# Shaping a minibinder against the nuclease SfsA

The site on SfsA, a DNA/RNA nuclease from a Candidatus Bathyarchaeota archaeon, poses a mixed chemical problem. A binder must pair with an exposed strand edge and cover greasy side chains while accommodating the charged and polar groups around them.

Target sequence: MEEELINGLVGYRIIRENIRPGGSNVRLDFLLVDDGNSLYLEVKSVTHVVDGFALFPDAPTLRGKRQLLEMLKLLKDGFEAGLMFSVQRPDATYIKPNCDVDPGFANLLWVSVEKGLKIFTLKAAFAPQKNAVIIWPNEPPFSLQ

Starting binder sequence: KVIVFELVDPKKAKFKKGKLVEEEEVEDLISLPNEDEFKSDEFAKSLVKAFIKFRNELLKEKQ

Co-folded model of the target and the binder:
């Protein structure tokens, strides 16, 4: 099988960008659909790596917490929701929440995953000699701990 | 395999059509990027959009 594909998004198509669900004050990056299923997706750039661990966030994030709360409402209302970590450091071997920087975000993320929030990852590297970006889908592995 | 996107405009995160290549073909090209080049959520958003569209096209071609 093609393991470089992100399994939880197979067949989903982007139909809208910069969406405020239900007219909320919270913006999410994408609305995706597949065969009657709707998934709201937020993308977070991760560039902070310590000893192979990619850590998000690199500073306290009120916006991130507000987005998680909105996604929890969407899950409760029967939609799917996901958080995509775009890890833009090829030296990352894991991604996890930065509990030291924002323990509230880390805890809310844990709750959100327990309630059905999907976590997606990709790893990206810049190849400046070719003016190109290289992507490893489904990397690095995500850990709540 | 890995996916490669050539950039049209790095400042606006515009990408040419992607291609699937063997990982060995790009190993020598990888360097640690400057964090400033990838710092924005806007770049990451555009990259994910390009990836999702390419992946869906690739799946249709393999049917």
């Amino acid at each position: 099988m093609e393991e470089e594909l992100i399994n939880g998004l197979v067949g989903y198509r982007i139909i809208r960008e910069n969406i405020r669900p239900g007219g909320s004050n919270v913006r999410l990056d994408f609305l995706l659909v597949d065969d009657g299923n709707s998934l709201y997706l937020e993308v977070k750039s991760v560039t902070h790596v310590v000893d192979g661990f990619a850590l998000f966030p690199d500073a306290p994030t009120l916006r991130g917490k507000r987005q998680l709360l909105e996604m929890l409402k969407l899950l409760k209302d029967g939609f799917e929701a996901g958080l995509m970590f775009s890890v833009q450091r090829p030296d990352a071997t894991y991604i996890k929440p930065n509990c030291d920087v924002d323990p509230g975000f880390a805890n809310l993320l844990w709750v959100s995953v327990e309630k059905g929030l999907k976590i997606f990852t990709l790893k990206a590297a810049f190849a400046p000699q070719k003016n190109a970006v290289i992507i490893w889908p489904n990397e690095p592995p995500f850990s709540l701990q | 395999k890995v996916i490669v996107f050539e950039l049209v405009d790095p400042k606006k995160a515009k990408f040419k059509k992607g291609k699937l290549v063997e990982e060995e073909e790009v190993e020598d090209l990888i360097s640690l990027p400057n964090e400033d080049e990838f710092k924005s959520d806007e770049f990451a958003k555009s990259l994910v959009k390009a990836f999702i569209k390419f992946r869906n096209e690739l799946l249709k071609e393999k049917q």

The 63-residue binder began with its first strand paired to target V133 and I135 and its second helix lying across the neighbouring surface. All structures and outcomes here were computed, and none was measured. Each variant was built on the best design so far, called the reference, and compared with it. Target residues are marked as such, and all others are the binder's.

## 1. P10M and K39Q

Both positions lay in loops, with P10 grazing target N131 and K39 grazing target S45 and T47. After these replacements, the binder was predicted to hold the target more loosely than the reference did. Q39 rested on target T47, but M10 found no steady partner. L7 lost contact with target F126 and a hydrogen bond to target N131, which may explain the decline.

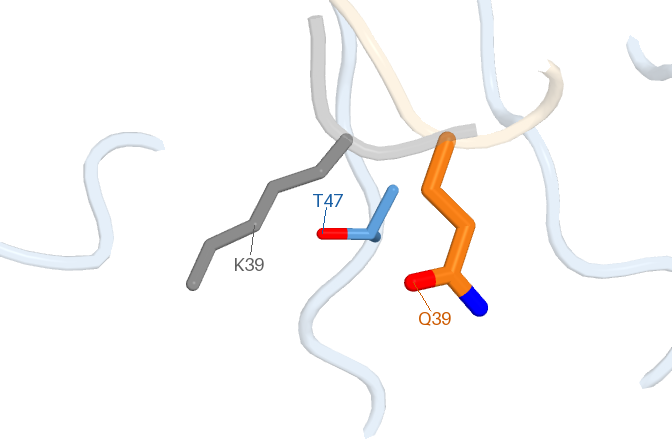
K39Q beside target T47, with the old side chain gray, the new one orange and target residues blue. Throughout, dashed lines are the polar contacts of just the one model drawn; a bond that most other predictions lack is treated as absent in the text.

## 2. A44S, L47V and L59K

In the second helix, A44 touched target S45, L47 covered target V133 and I135, and L59 brushed target V10. Judged against the reference, the replacements conferred essentially no change in predicted binding, and were dropped. S44 hydrogen-bonded to target S45 and Q88, and K59 lay against target V10, but the shorter V47 no longer reached target V133. Gains and losses may have cancelled.

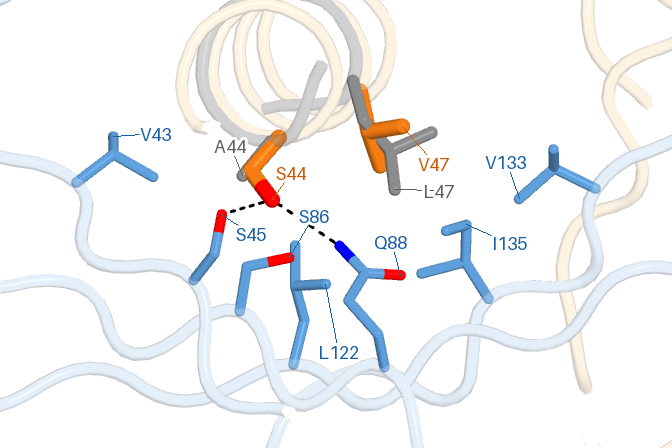
A44S and L47V near target S45, Q88, V133 and I135.

## 3. L29D, D41E and E42K

L29, in the first helix, leaned on target K130. In the second, D41 hydrogen-bonded to the backbone of target S45, and E42 had no steady partner. This variant was a stronger predicted binder and became the reference. D29 formed a salt bridge with target K130, while E41 kept the hydrogen bond and also packed against target K44 and S45. K42 remained unengaged. Charge pairing and longer reach plausibly helped, though neither was tested alone.

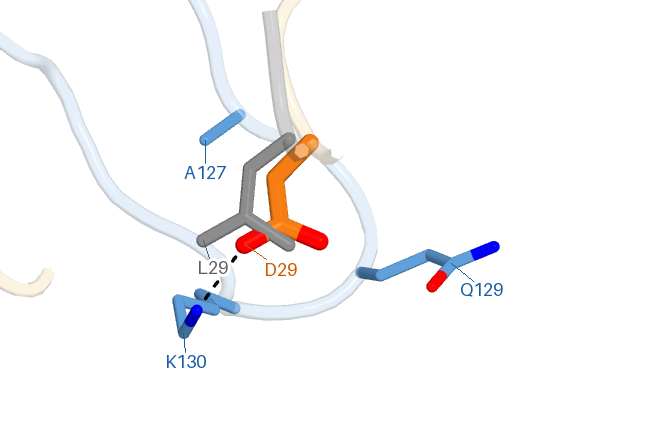
L29D near target A127, Q129 and K130.

## 4. I3T, L7N and F51K

Strand residue I3 paired with target I135. Loop residue L7 covered target F126, N131 and V133, and helical F51 met target I6 and P137. With these replacements, the modelled hold was far looser than the reference's. T3 kept the pairing and K51 formed a salt bridge with target E3, but N7 merely grazed target N131, its backbone hydrogen bonds gone. New polar contacts apparently could not repay the loss of nonpolar bulk.

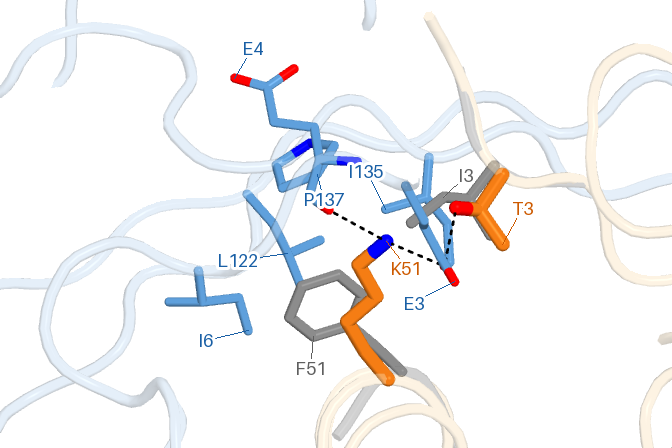
F51K and I3T near target E3, I6, I135 and P137.

## 5. V26W, K45S and L47M

V26, in the first helix, touched target I134. K45 hydrogen-bonded to target N18 and lay on target D29 and F30, while L47 covered target V133 and I135. The set left computed binding about level with the reference and was not kept. W26 spread onto target A127, K130 and A132, and M47 also reached target A124, but S45 retained only target F30. Extra packing may have offset what the lysine had supplied.

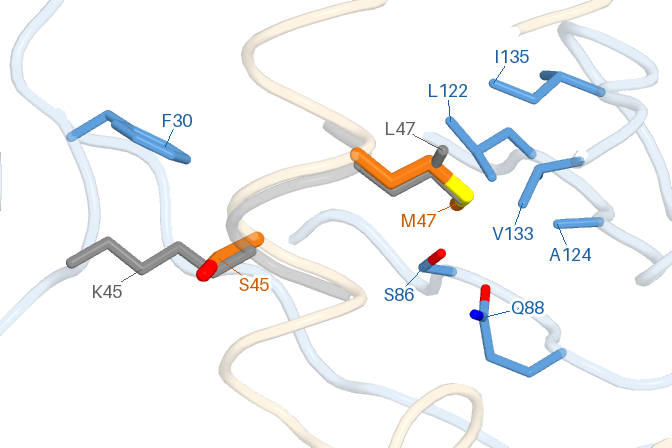
L47M and K45S near target F30, A124, V133 and I135.

## 6. I3L, E6Y and K39T

I3 paired with target I135, its strand neighbour E6 skimmed target K130 to A132, and K39 contacted target S45 and T47. Set against the reference, this variant was a weaker predicted binder. L3 added packing on target P137, Y6 settled on target A132, and T39 preserved the lysine's contacts. Although L58 left target M1, the contacts offered no clear explanation.

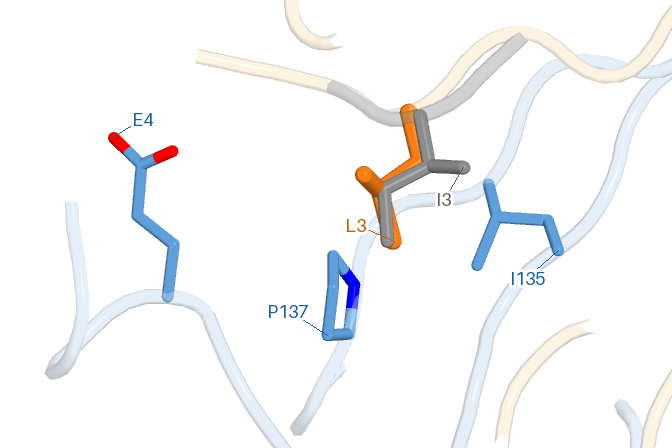
I3L near target E4, I135 and P137.

## 7. L7E, E35M and A44L

L7 covered target F126, N131 and V133, loop residue E35 touched target F126, and A44 sat against target S45. After the replacements, the binder was expected to hold on far more loosely than the reference. Its placement was too uncertain for contacts to be read. A charge on a greasy patch, or crowding at position 44, could have been responsible.

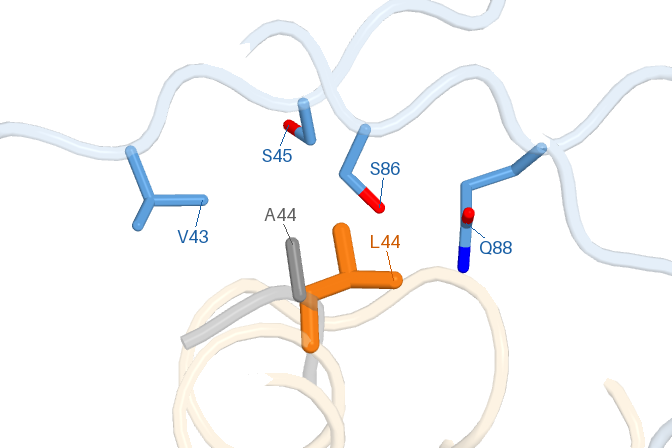
A44L near target V43, S45, S86 and Q88.

## 8. E6F, K49R and F51V

E6 skimmed target K130 to A132, and F51 met target I6 and P137. K49, in the second helix, lay across target I14 and F30 and formed a salt bridge with target E17. Relative to the reference, these replacements diminished predicted binding. F6 packed on target A132 and R49 kept the bridge, while V51 touched target I6 and I135 but lost P137. Valine probably filled this nonpolar space less well than the ring.

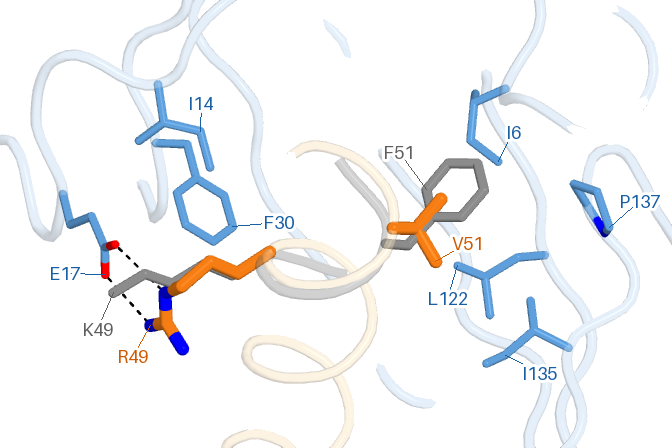
K49R and F51V near target I6, E17, I135 and P137.

## 9. P10M and S46A

P10 only grazed target N131, and S46, in the second helix, had no steady partner. The variant was a stronger modelled binder and became the reference. M10 now lay on target F126, a good chemical match for a flexible, sulfur-bearing chain. A46 touched nothing steadily, though alanine generally favors a helix. P10M had made no such contact in variant 1, so any benefit seemed to depend on context.

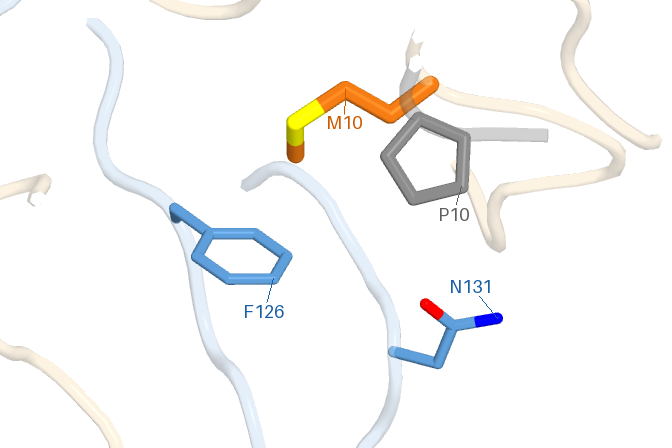
P10M near target F126 and N131.

## 10. E25L and K49R

E25, in the first helix, brushed target K130, and K49 engaged target I14, E17 and F30. After both replacements, the binder was predicted to hold about as tightly as the reference, which stayed in place. L25 remained peripheral and R49 reproduced the lysine's contacts. Either long, positive side chain seemed acceptable here, making K49R an unlikely culprit in variant 8.

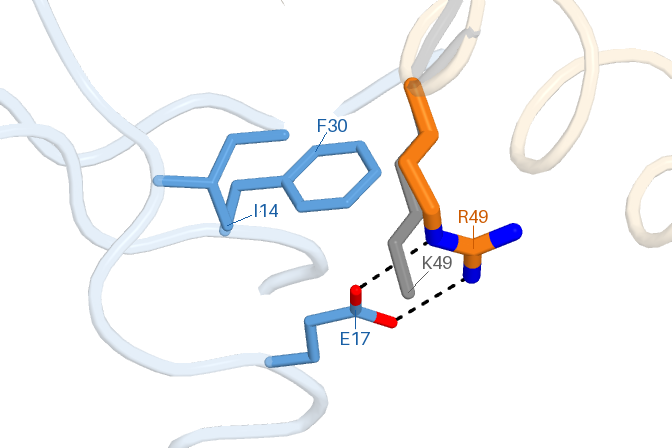
K49R near target I14, E17 and F30.

## 11. F5L, D29R and F51M

Strand residue F5 paired with target V133 and covered target I135. D29 now rested on target A127, and F51 nestled among target L5, I6, L122, I135 and P137. Together, the replacements sharply diminished computed binding relative to the reference. L5 kept only its backbone pairing, R29 had no steady partner, and M51 retained just target I135 and P137. Removing both rings likely hollowed out the interface, and L7 and M10 also left target F126.

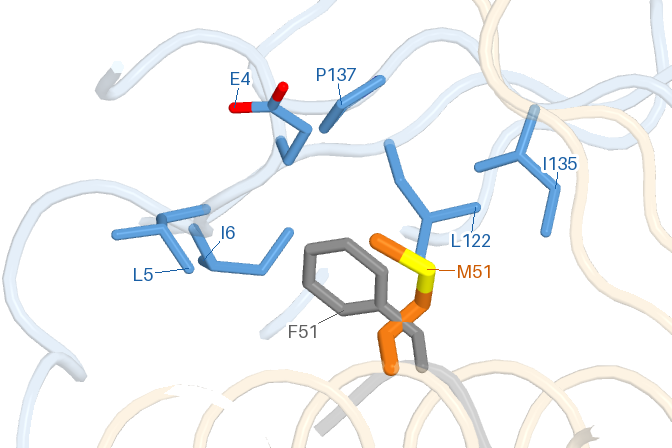
F51M near target L5, I6, L122, I135 and P137.

## 12. F38W, K39L and F43Y

Loop residue F38 lay among target Q88, A124 to F126 and V133. K39 contacted target S45 and T47, and F43, in the second helix, touched target V133. This variant was a far weaker predicted binder than the reference. W38 kept its neighbours, but L39 lost the backbone hydrogen bond to target S45 and Y43 made only glancing contact. L7 and M10 left target F126, suggesting that the bulkier rings disturbed nearby packing.

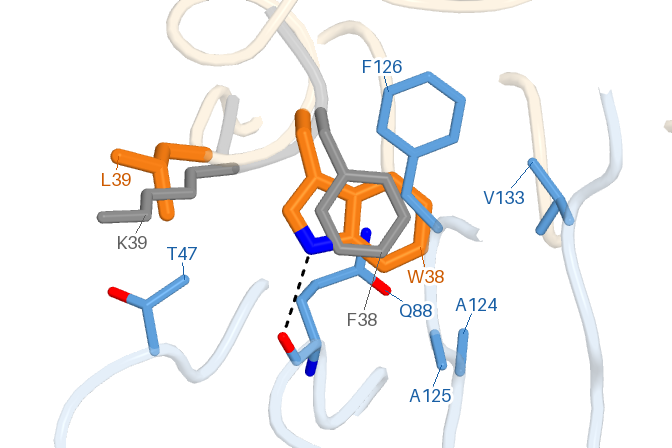
F38W and K39L near target T47, Q88 and F126.

## 13. L7Y and E41Q

L7 covered target F126, N131 and V133, and E41 hydrogen-bonded to the backbone of target S45. With this pair replaced, the modelled hold was much looser than the reference's. Q41 still bonded to the target backbone, but Y7 kept only target N131, and M10 lost target F126. Alongside the asparagine and glutamate tried earlier, this suggested that position 7 needed both leucine's shape and its nonpolar character.

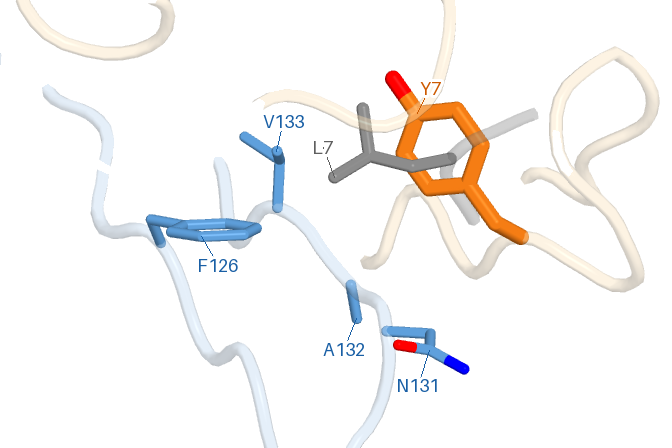
L7Y near target F126, N131, A132 and V133.

## 14. V4I and I30F

Strand residue V4 skimmed target A132 to I134, while loop residue I30 packed against target P90, I134 and W136. Judged against the reference, the pair greatly reduced predicted binding. I4 touched target I134, but F30 had no steady partner, and L7 lost its packing on target F126 and N131. The ring perhaps could not fit where isoleucine had, shifting the binder.

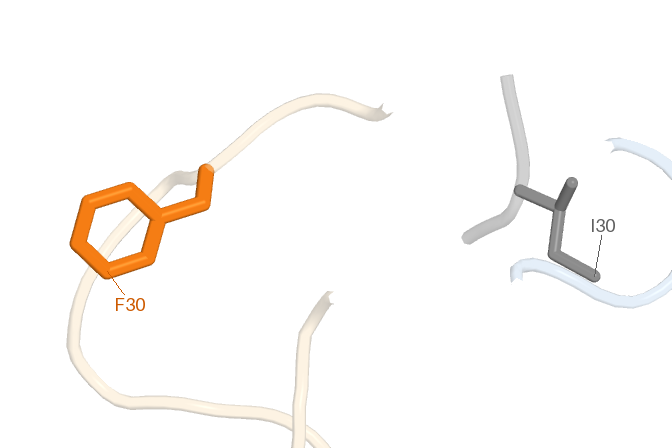
I30F, with the old binder laid onto the new pose and no target residue close enough to draw.

## 15. D29R, E41D and F43L

D29 rested on target A127, E41 on target S45, and F43 on target V133. Beside the reference, this variant was a much weaker computed binder. R29 put positive charge next to target K130, and L43 lost target V133, while D41 still hydrogen-bonded to target S45. Repulsion and lost packing were both plausible causes. As in variant 11, arginine looked ill-suited to the neighbourhood of a lysine.

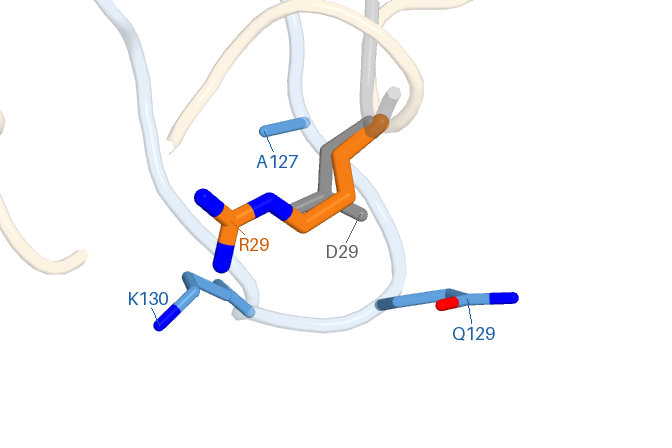
D29R near target A127, Q129 and K130.

## 16. S31Y, F38Y and K62F

Loop residue S31 brushed target P90, F126 and P128, and F38 lay among target Q88, A124 to F126 and V133. Near the binder's end, K62 formed a salt bridge with target E3. After these replacements, the predicted hold was far looser than the reference's. Y31 had no steady partner, and F62 traded the bridge for contact with target M1. Y38 gained backbone hydrogen bonds but stopped packing on target A124, A125 and V133, perhaps because satisfying its hydroxyl displaced the ring.

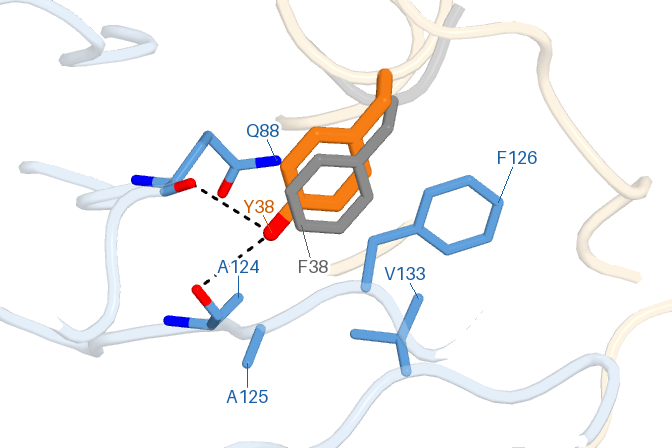
F38Y near target Q88, A124, A125, F126 and V133.

## 17. M10K and A44S

M10 lay on target F126 and A44 against target S45. Compared with the reference, the replacements conferred greatly diminished predicted binding. K10 found no steady partner. S44 again hydrogen-bonded to target S45 and Q88, while E41 lost its bond to the backbone of target S45. Because A44S had been tolerated in variant 2, losing methionine was the likelier cause, although the backgrounds differed.

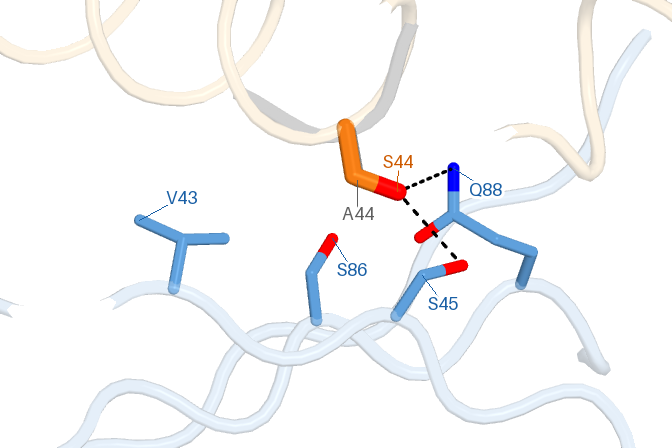
A44S near target V43, S45, S86 and Q88.

## What the target wants

The best design was variant 9, carrying P10M, L29D, D41E, E42K and S46A. It was predicted to bind more strongly than the start, with a confidently modelled interface.

Final binder sequence: KVIVFELVDMKKAKFKKGKLVEEEEVEDDISLPNEDEFKSEKFAKALVKAFIKFRNELLKEKQ

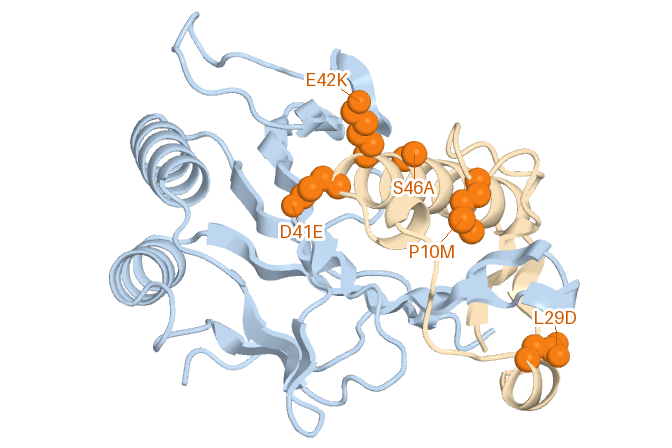
The final complex, with the target pale blue, the binder pale orange and side chains that differ from the start as orange spheres.

Most replacements came in groups, so these preferences are inferences. The predictions favor pairing I3 and F5 with the target's strand edge and surrounding it with well-fitted nonpolar side chains: L7 and M10 on target F126, I30 between target P90 and W136, and phenylalanines at 5, 38, 43 and 51.

Around that core, they favor an acid at 29 near target K130, glutamate at 41 and a small residue at 44 beside target S45, and lysine or arginine at 49 facing target E17. They disfavor polar replacements at 7 and 10, arginine at 29, bulkier residues at 30 and 38, and giving up the ring at 51, even in exchange for new hydrogen bonds or salt bridges.